The target is an RmlD-like substrate binding domain-containing protein from Bacteroidota.

Target sequence: MEKLSPEVFFLYSSSISVYGDRLKKPFIKVGDPLRPSEGDEYARTKIKAEKIIIASKLDWSIFRLAVVMGGHKISKLMFHQPLKTSFEIVTPEDTARVFVNAINKMELLSGKIFNLGGWEKCRISYENFLSRSFKIYGLGELDFPSKTFAKKNFHCGFYEDENELNDILGFRRDTIDSYFEKESNKVSSFKKSATKLLNKPIKYHLLKQSEPYKAYTQNDKVQSKHFFVNLES

Starting nanobody, numbered sequentially along the chain: QVQLQESGGGLVQAGGSLRLSCAVSGIIFSLTRFYWYRQAPGKQRELVAIITRNGVTFYADSAKGRFTISRDNTKNTVYLQMDNLKPEDTAVYYCNAASMIDDYWGQGTQVTVSS

Here is the predicted structure of the unmutated complex.
């Protein structure tokens, strides 16, 4: 038996988005088809990179990251995700621990593809995630009109097989509850109170940014086909 | 010593099927990635399919939907199921296990698809 470890180990951060729309089949395994949602060029780029790495003779591993919750700015893309999405997060702290702990475990990771998520206690519906976020920031209820959120052609789901990676790396510490506790501690009482006073103007501004809502109200048939299932009923 | 022995090639009519096997010895099979390559006369060797240590598969565009790579860790064997064969699939098919340091090839098995 001949084995020489290469001096270089190539670890690539891929994305849950490569699996595409999982509303109807939310549990994801590494072997599932890679079927990016319509228009998701980020996912297509990730798939191309994975193919190049896998075809190489490098000593590599690929981690397909779930949603890393941190460092994001408010974006109109929040409305592109259906409320019924099975949403699994991983914190930046747990994600960083993955990469630190991988340094000493390369032999166990080499030549394998892993799903990286926060596991069962980091699972939530997107609707519940937004509802909890709104309460923490003082925005009140998640009370947007019908057709504000897309009904299809996004991504995310629950990783069914992420224990493979945690069994090797022991990285999970956070939960959905610990995430929201940290977020609550960042919000000053003054800013929360101010947001409560202005929640209706703020939500009206957000609604005006919704591309699904614009597609519906402006009768844009192309965009409506992208965001919605069966509009005729 | 590392050995990769292909089998299962032969002559088949267009639209037919073949299953190639690659028996592997001399390495830790469960820790190894495997590839199928093919080389038609006068052409460069080209990648057909890849299977990772944990069973994830990748295919060249010419093979998608028709070919299936698999592995059996209990028999130390890699397979290539080839369905709906076309004359352009005619080639010598090679099993390959490789890293940056080592590159192990089988001797190949001929697949010939008649029109």

None of these binders was made or assayed; all structures and effects on binding are computed predictions.

## Round 1: G26F, F58Y, Y104T

With G26F, F58Y and Y104T together, predicted binding is greatly reduced. The binder's Phe58, in CDR2, originally rests against target Lys51, while its Gly26 (CDR1) and Tyr104 (CDR3) make no lasting contact. The variant has no reliable placement on the target, and the loss cannot be assigned to any one edit.

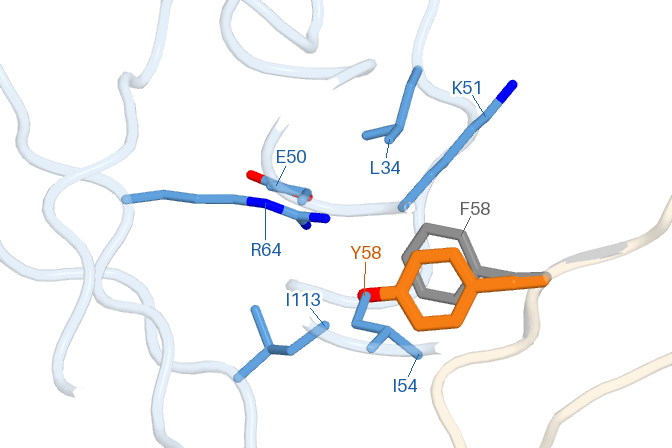
F58Y overlaid on the earlier pose near target Lys51 and Ile54, with the old side chain gray, the new one orange and target residues blue. Dashes in these pictures mark polar contacts in a single prediction; a bond that most other predictions lack is treated as absent in the text.

## Round 2: R53K

R53K is strongly disfavored by the calculation. Arg53, in CDR2, hydrogen bonds to the backbone of target Glu107 and Ser110 and lies along the Ser110–Lys112 stretch. With lysine, the model finds no dependable pose. Since the positive charge is preserved, the important feature is probably arginine's broad guanidinium group, which can donate hydrogen bonds in several directions.

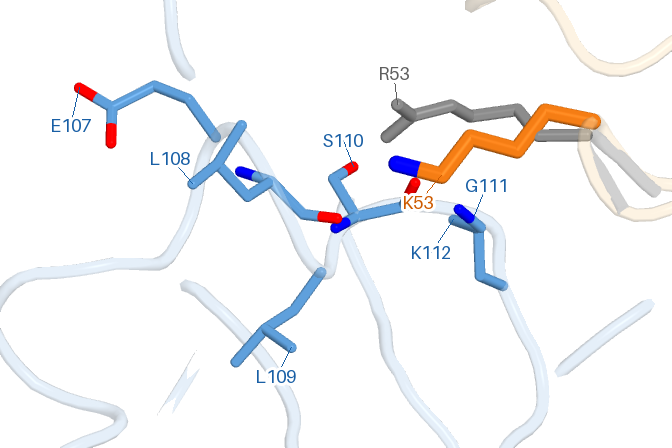
R53K superimposed on the earlier pose, with target Glu107 through Lys112.

## Round 3: F58V

F58V makes the nanobody less likely to bind, by the model. Valine still touches target Lys51, but binder Arg33 loses contact with target Gly111. The short, branched side chain may fill this space less well than the ring does.

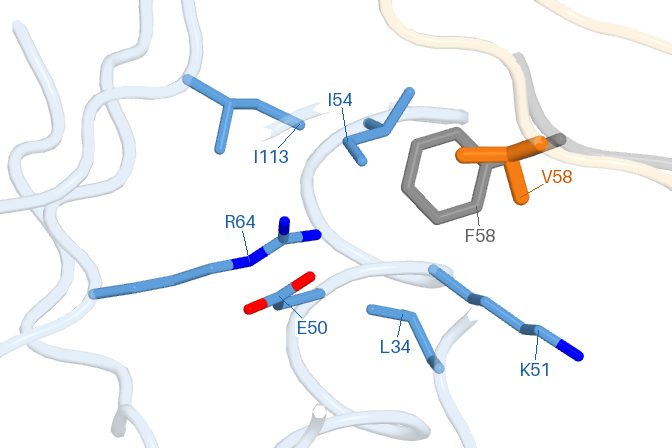
F58V beside target Lys51, Ile54 and Ile113.

## Round 4: G26Y, R33Y, M100T

The combination of G26Y, R33Y and M100T sharply reduces predicted binding, and no credible complex emerges. Arg33, in CDR1, had hydrogen bonded to the backbone of target Leu58 and leaned against Trp60 and Gly111. Met100, in CDR3, had touched target Pro6 and Leu58, with a main-chain hydrogen bond to Lys57. Either replacement could be costly, as could the loss of glycine's flexibility at position 26.

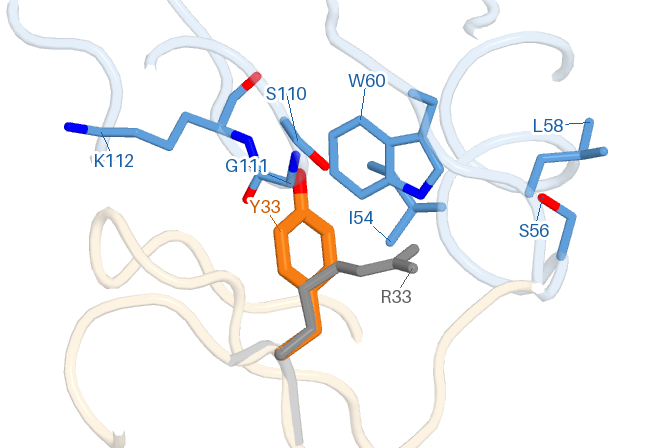
R33Y overlaid on the earlier pose near target Leu58, Trp60 and Gly111.

## Round 5: F58Q

Predicted binding is essentially unchanged by F58Q. Glutamine keeps the contact with target Lys51, hydrogen bonds to its backbone and also reaches Ile54, while small gains and losses occur elsewhere. Taken with the valine result, this suggests that reach matters more than aromaticity here. The starting sequence remains the best design so far.

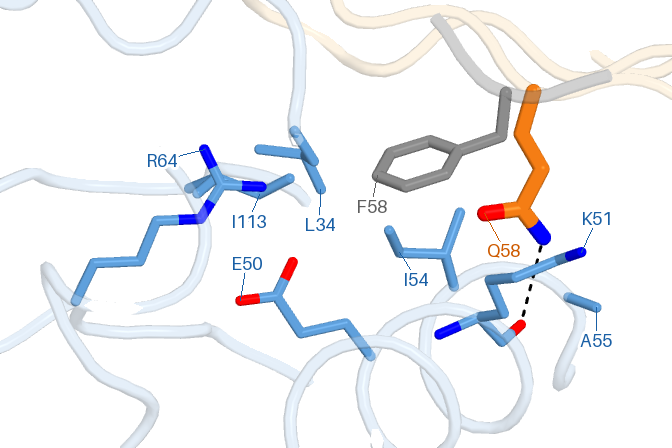
F58Q with target Lys51, Ile54 and Ala55.

## Round 6: L31F, T52I, D103E

L31F, T52I and D103E are jointly favored by the calculation. In CDR1, Phe31 reaches target Glu107, where leucine had no stable partner. In CDR2, Thr52 touched only target Trp60, whereas isoleucine also meets Lys112 and Ile113, plausibly a better match for these largely nonpolar strand side chains. In CDR3, Glu103 preserves aspartate's salt bridge to target Lys57 and adds close packing against it.

Elsewhere, framework Tyr37 gains a hydrogen bond to target Lys57, binder Met100 shifts toward target Asp59 and Met106, and a few contacts lapse, including that of binder Phe58 with target Lys51. The credit cannot be divided among the edits, and all three are carried forward.

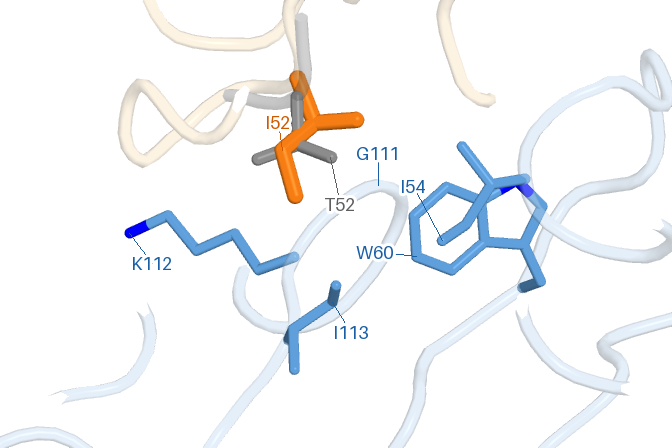
T52I among target Trp60, Lys112 and Ile113.

## Round 7: N54W

After N54W, the binder is far less likely to bind, by the model, than the best design so far. Asn54, in CDR2, sits against target Lys112 and hydrogen bonds to the backbone of Ile113. Tryptophan yields no trustworthy pose, perhaps because its bulky ring cannot reproduce the small amide's close approach to the strand.

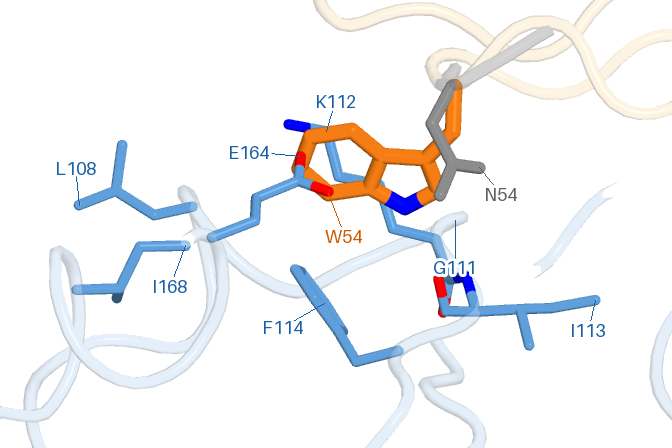
N54W superimposed on the earlier pose near target Lys112, Ile113 and Phe114.

## Round 8: M100K

M100K improves predicted binding. By this stage Met100 lies against target Asp59, Met106, Glu107 and Ser110. Lysine retains only the acidic partners, Asp59 and Glu107, and binder Val56 recovers a contact with target Val30. A positive charge near these carboxylates plausibly outweighs the lost packing. Lys100 joins the best design so far.

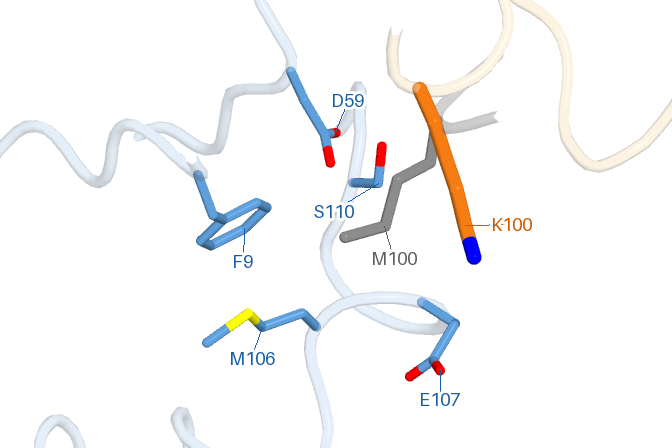
M100K with target Asp59, Met106, Glu107 and Ser110.

## Round 9: I50V, F58K, I101L

The calculation strongly disfavors I50V, F58K and I101L as a set, and the binding pose becomes uncertain. Beforehand, Ile50 in CDR2 covers target Ile54 and Ala55, binder Phe58 has settled against target Ile54 and Ile113, and Ile101 in CDR3 only grazes target Lys3 and Pro6. Shortening one hydrophobic side chain and giving another a charge may weaken the packing around target Ile54, although no edit is isolated.

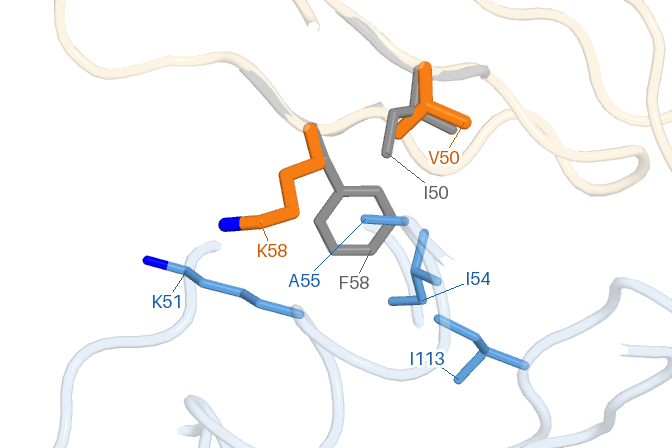
F58K and I50V overlaid on the earlier pose, with target Lys51, Ile54, Ala55 and Ile113.

## Round 10: R33D, F58S, Y104G

R33D, F58S and Y104G bring a large reduction in predicted binding, leaving no convincing pose. Aspartate cannot donate the hydrogen bond that Arg33 offers to the backbone of target Leu58, and serine lacks the ring that meets target Ile54 and Ile113. Glycine removes a side chain with no persistent target contact. Any of these changes could contribute.

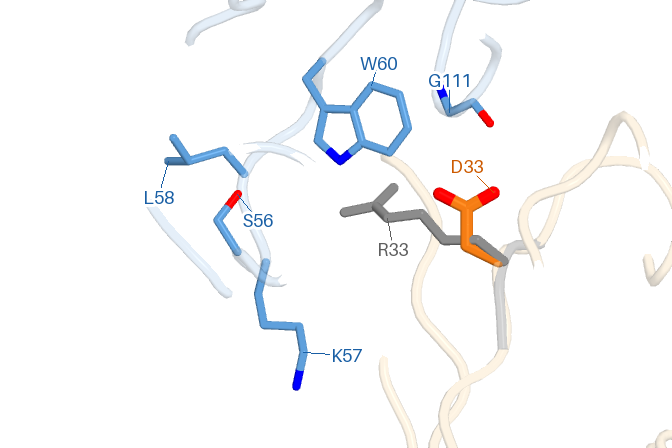
R33D superimposed on the earlier pose beside target Lys57, Leu58 and Trp60.

## Round 11: Y104F

Y104F leaves predicted binding about where it was. Phenylalanine touches target Met1, a contact tyrosine did not hold, but without evident benefit. The hydroxyl appears dispensable, though the edit is not retained.

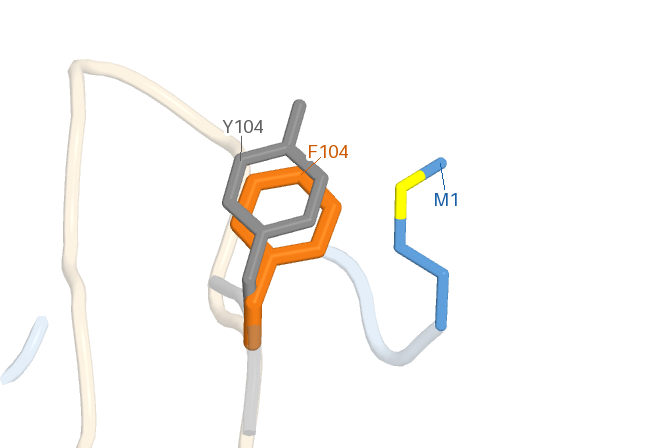
Y104F near target Met1.

## Round 12: I50N

With I50N, the design is much less likely to bind, by the model. Asparagine gains a hydrogen bond to the backbone of target Ile54 but gives up isoleucine's packing against Ile54 and Ala55, and binder Val56 loses target Val30. The new bond apparently cannot repay the loss of hydrophobic cover on this helix.

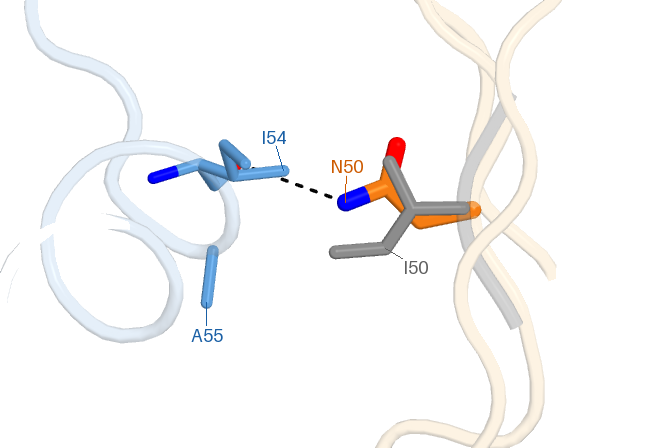
I50N facing target Ile54 and Ala55.

## Round 13: Y104L

Y104L reduces predicted binding. Neither side chain engages the target consistently, so direct contacts do not explain the result. Neighboring binder Glu103 does lose its packing against target Lys57. Because phenylalanine is tolerated, an aromatic ring at position 104 may help to position CDR3.

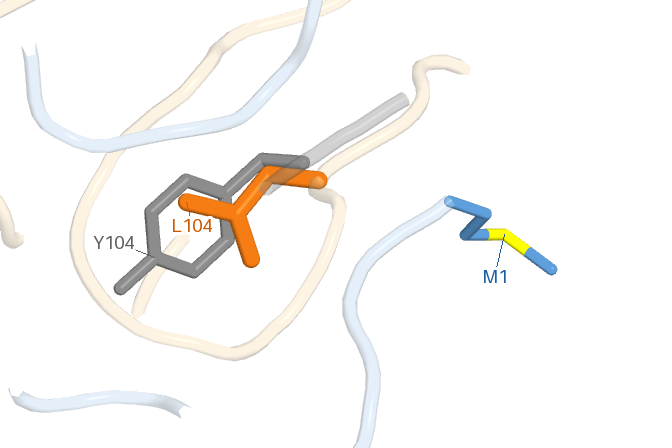
Y104L shown with target Met1.

## Round 14: I101G

I101G is favored by the calculation and is kept. Isoleucine only brushes target Lys3 and Pro6, and glycine is just as loosely associated with Lys57 and Asp59. These faint contacts do not account for the gain, though a more flexible backbone might help CDR3 settle.

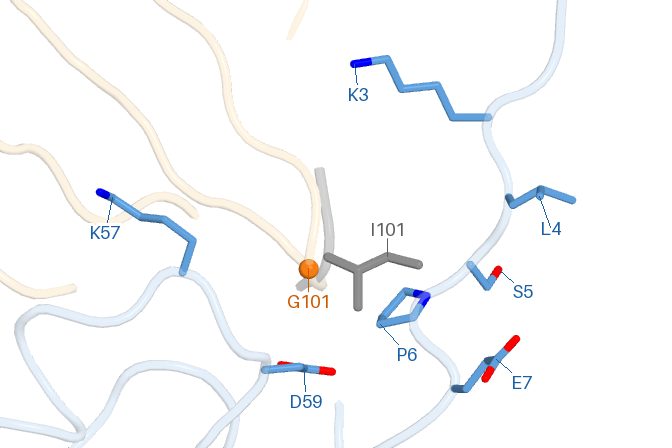
I101G with target Lys3, Pro6, Lys57 and Asp59.

## The resulting design

The best design overall carries L31F, T52I, M100K, I101G and D103E. Its predicted binding is greatly improved over the start, and its interface is modelled with confidence.

Final sequence: QVQLQESGGGLVQAGGSLRLSCAVSGIIFSFTRFYWYRQAPGKQRELVAIIIRNGVTFYADSAKGRFTISRDNTKNTVYLQMDNLKPEDTAVYYCNAASKGDEYWGQGTQVTVSS

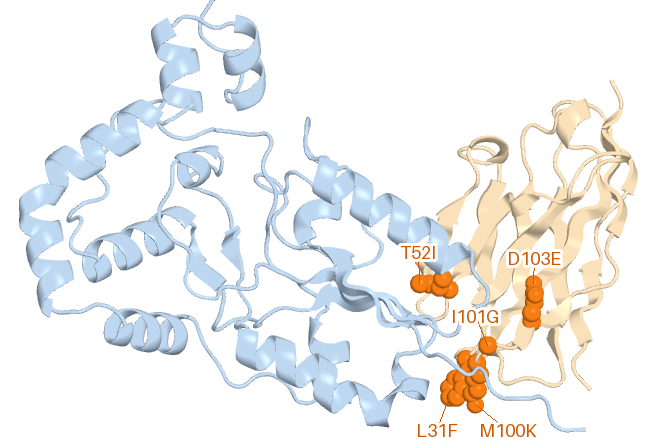
The final complex, with the target pale blue, the binder pale orange and the side chains that differ from the start as orange spheres.

## What the target asks of a binder

The predictions favor hydrogen bond donors directed at the target's exposed backbone. In the final model, binder Arg33 and Tyr35 address the Ile54–Leu58 stretch, while binder Arg53 and Asn54 address the Glu107–Ile113 stretch. Beside them, the favored side chains are nonpolar: binder Ile50 over target Ile54 and Ala55, and binder Ile52 against target Trp60, Lys112 and Ile113. Binder position 58 seems to need the reach of phenylalanine or glutamine.

Complementary charges complete the modelled interface. Target Lys57 forms a salt bridge with binder Glu103 and hydrogen bonds with binder Tyr37 and Asn96, while binder Lys100 now forms a salt bridge with target Glu107. Nearby in CDR3, the calculation prefers glycine at 101 and an aromatic ring at 104. The substitutions it argues against most clearly are lysine at binder position 53, tryptophan at 54 and asparagine at 50, followed by valine at 58 and leucine at 104.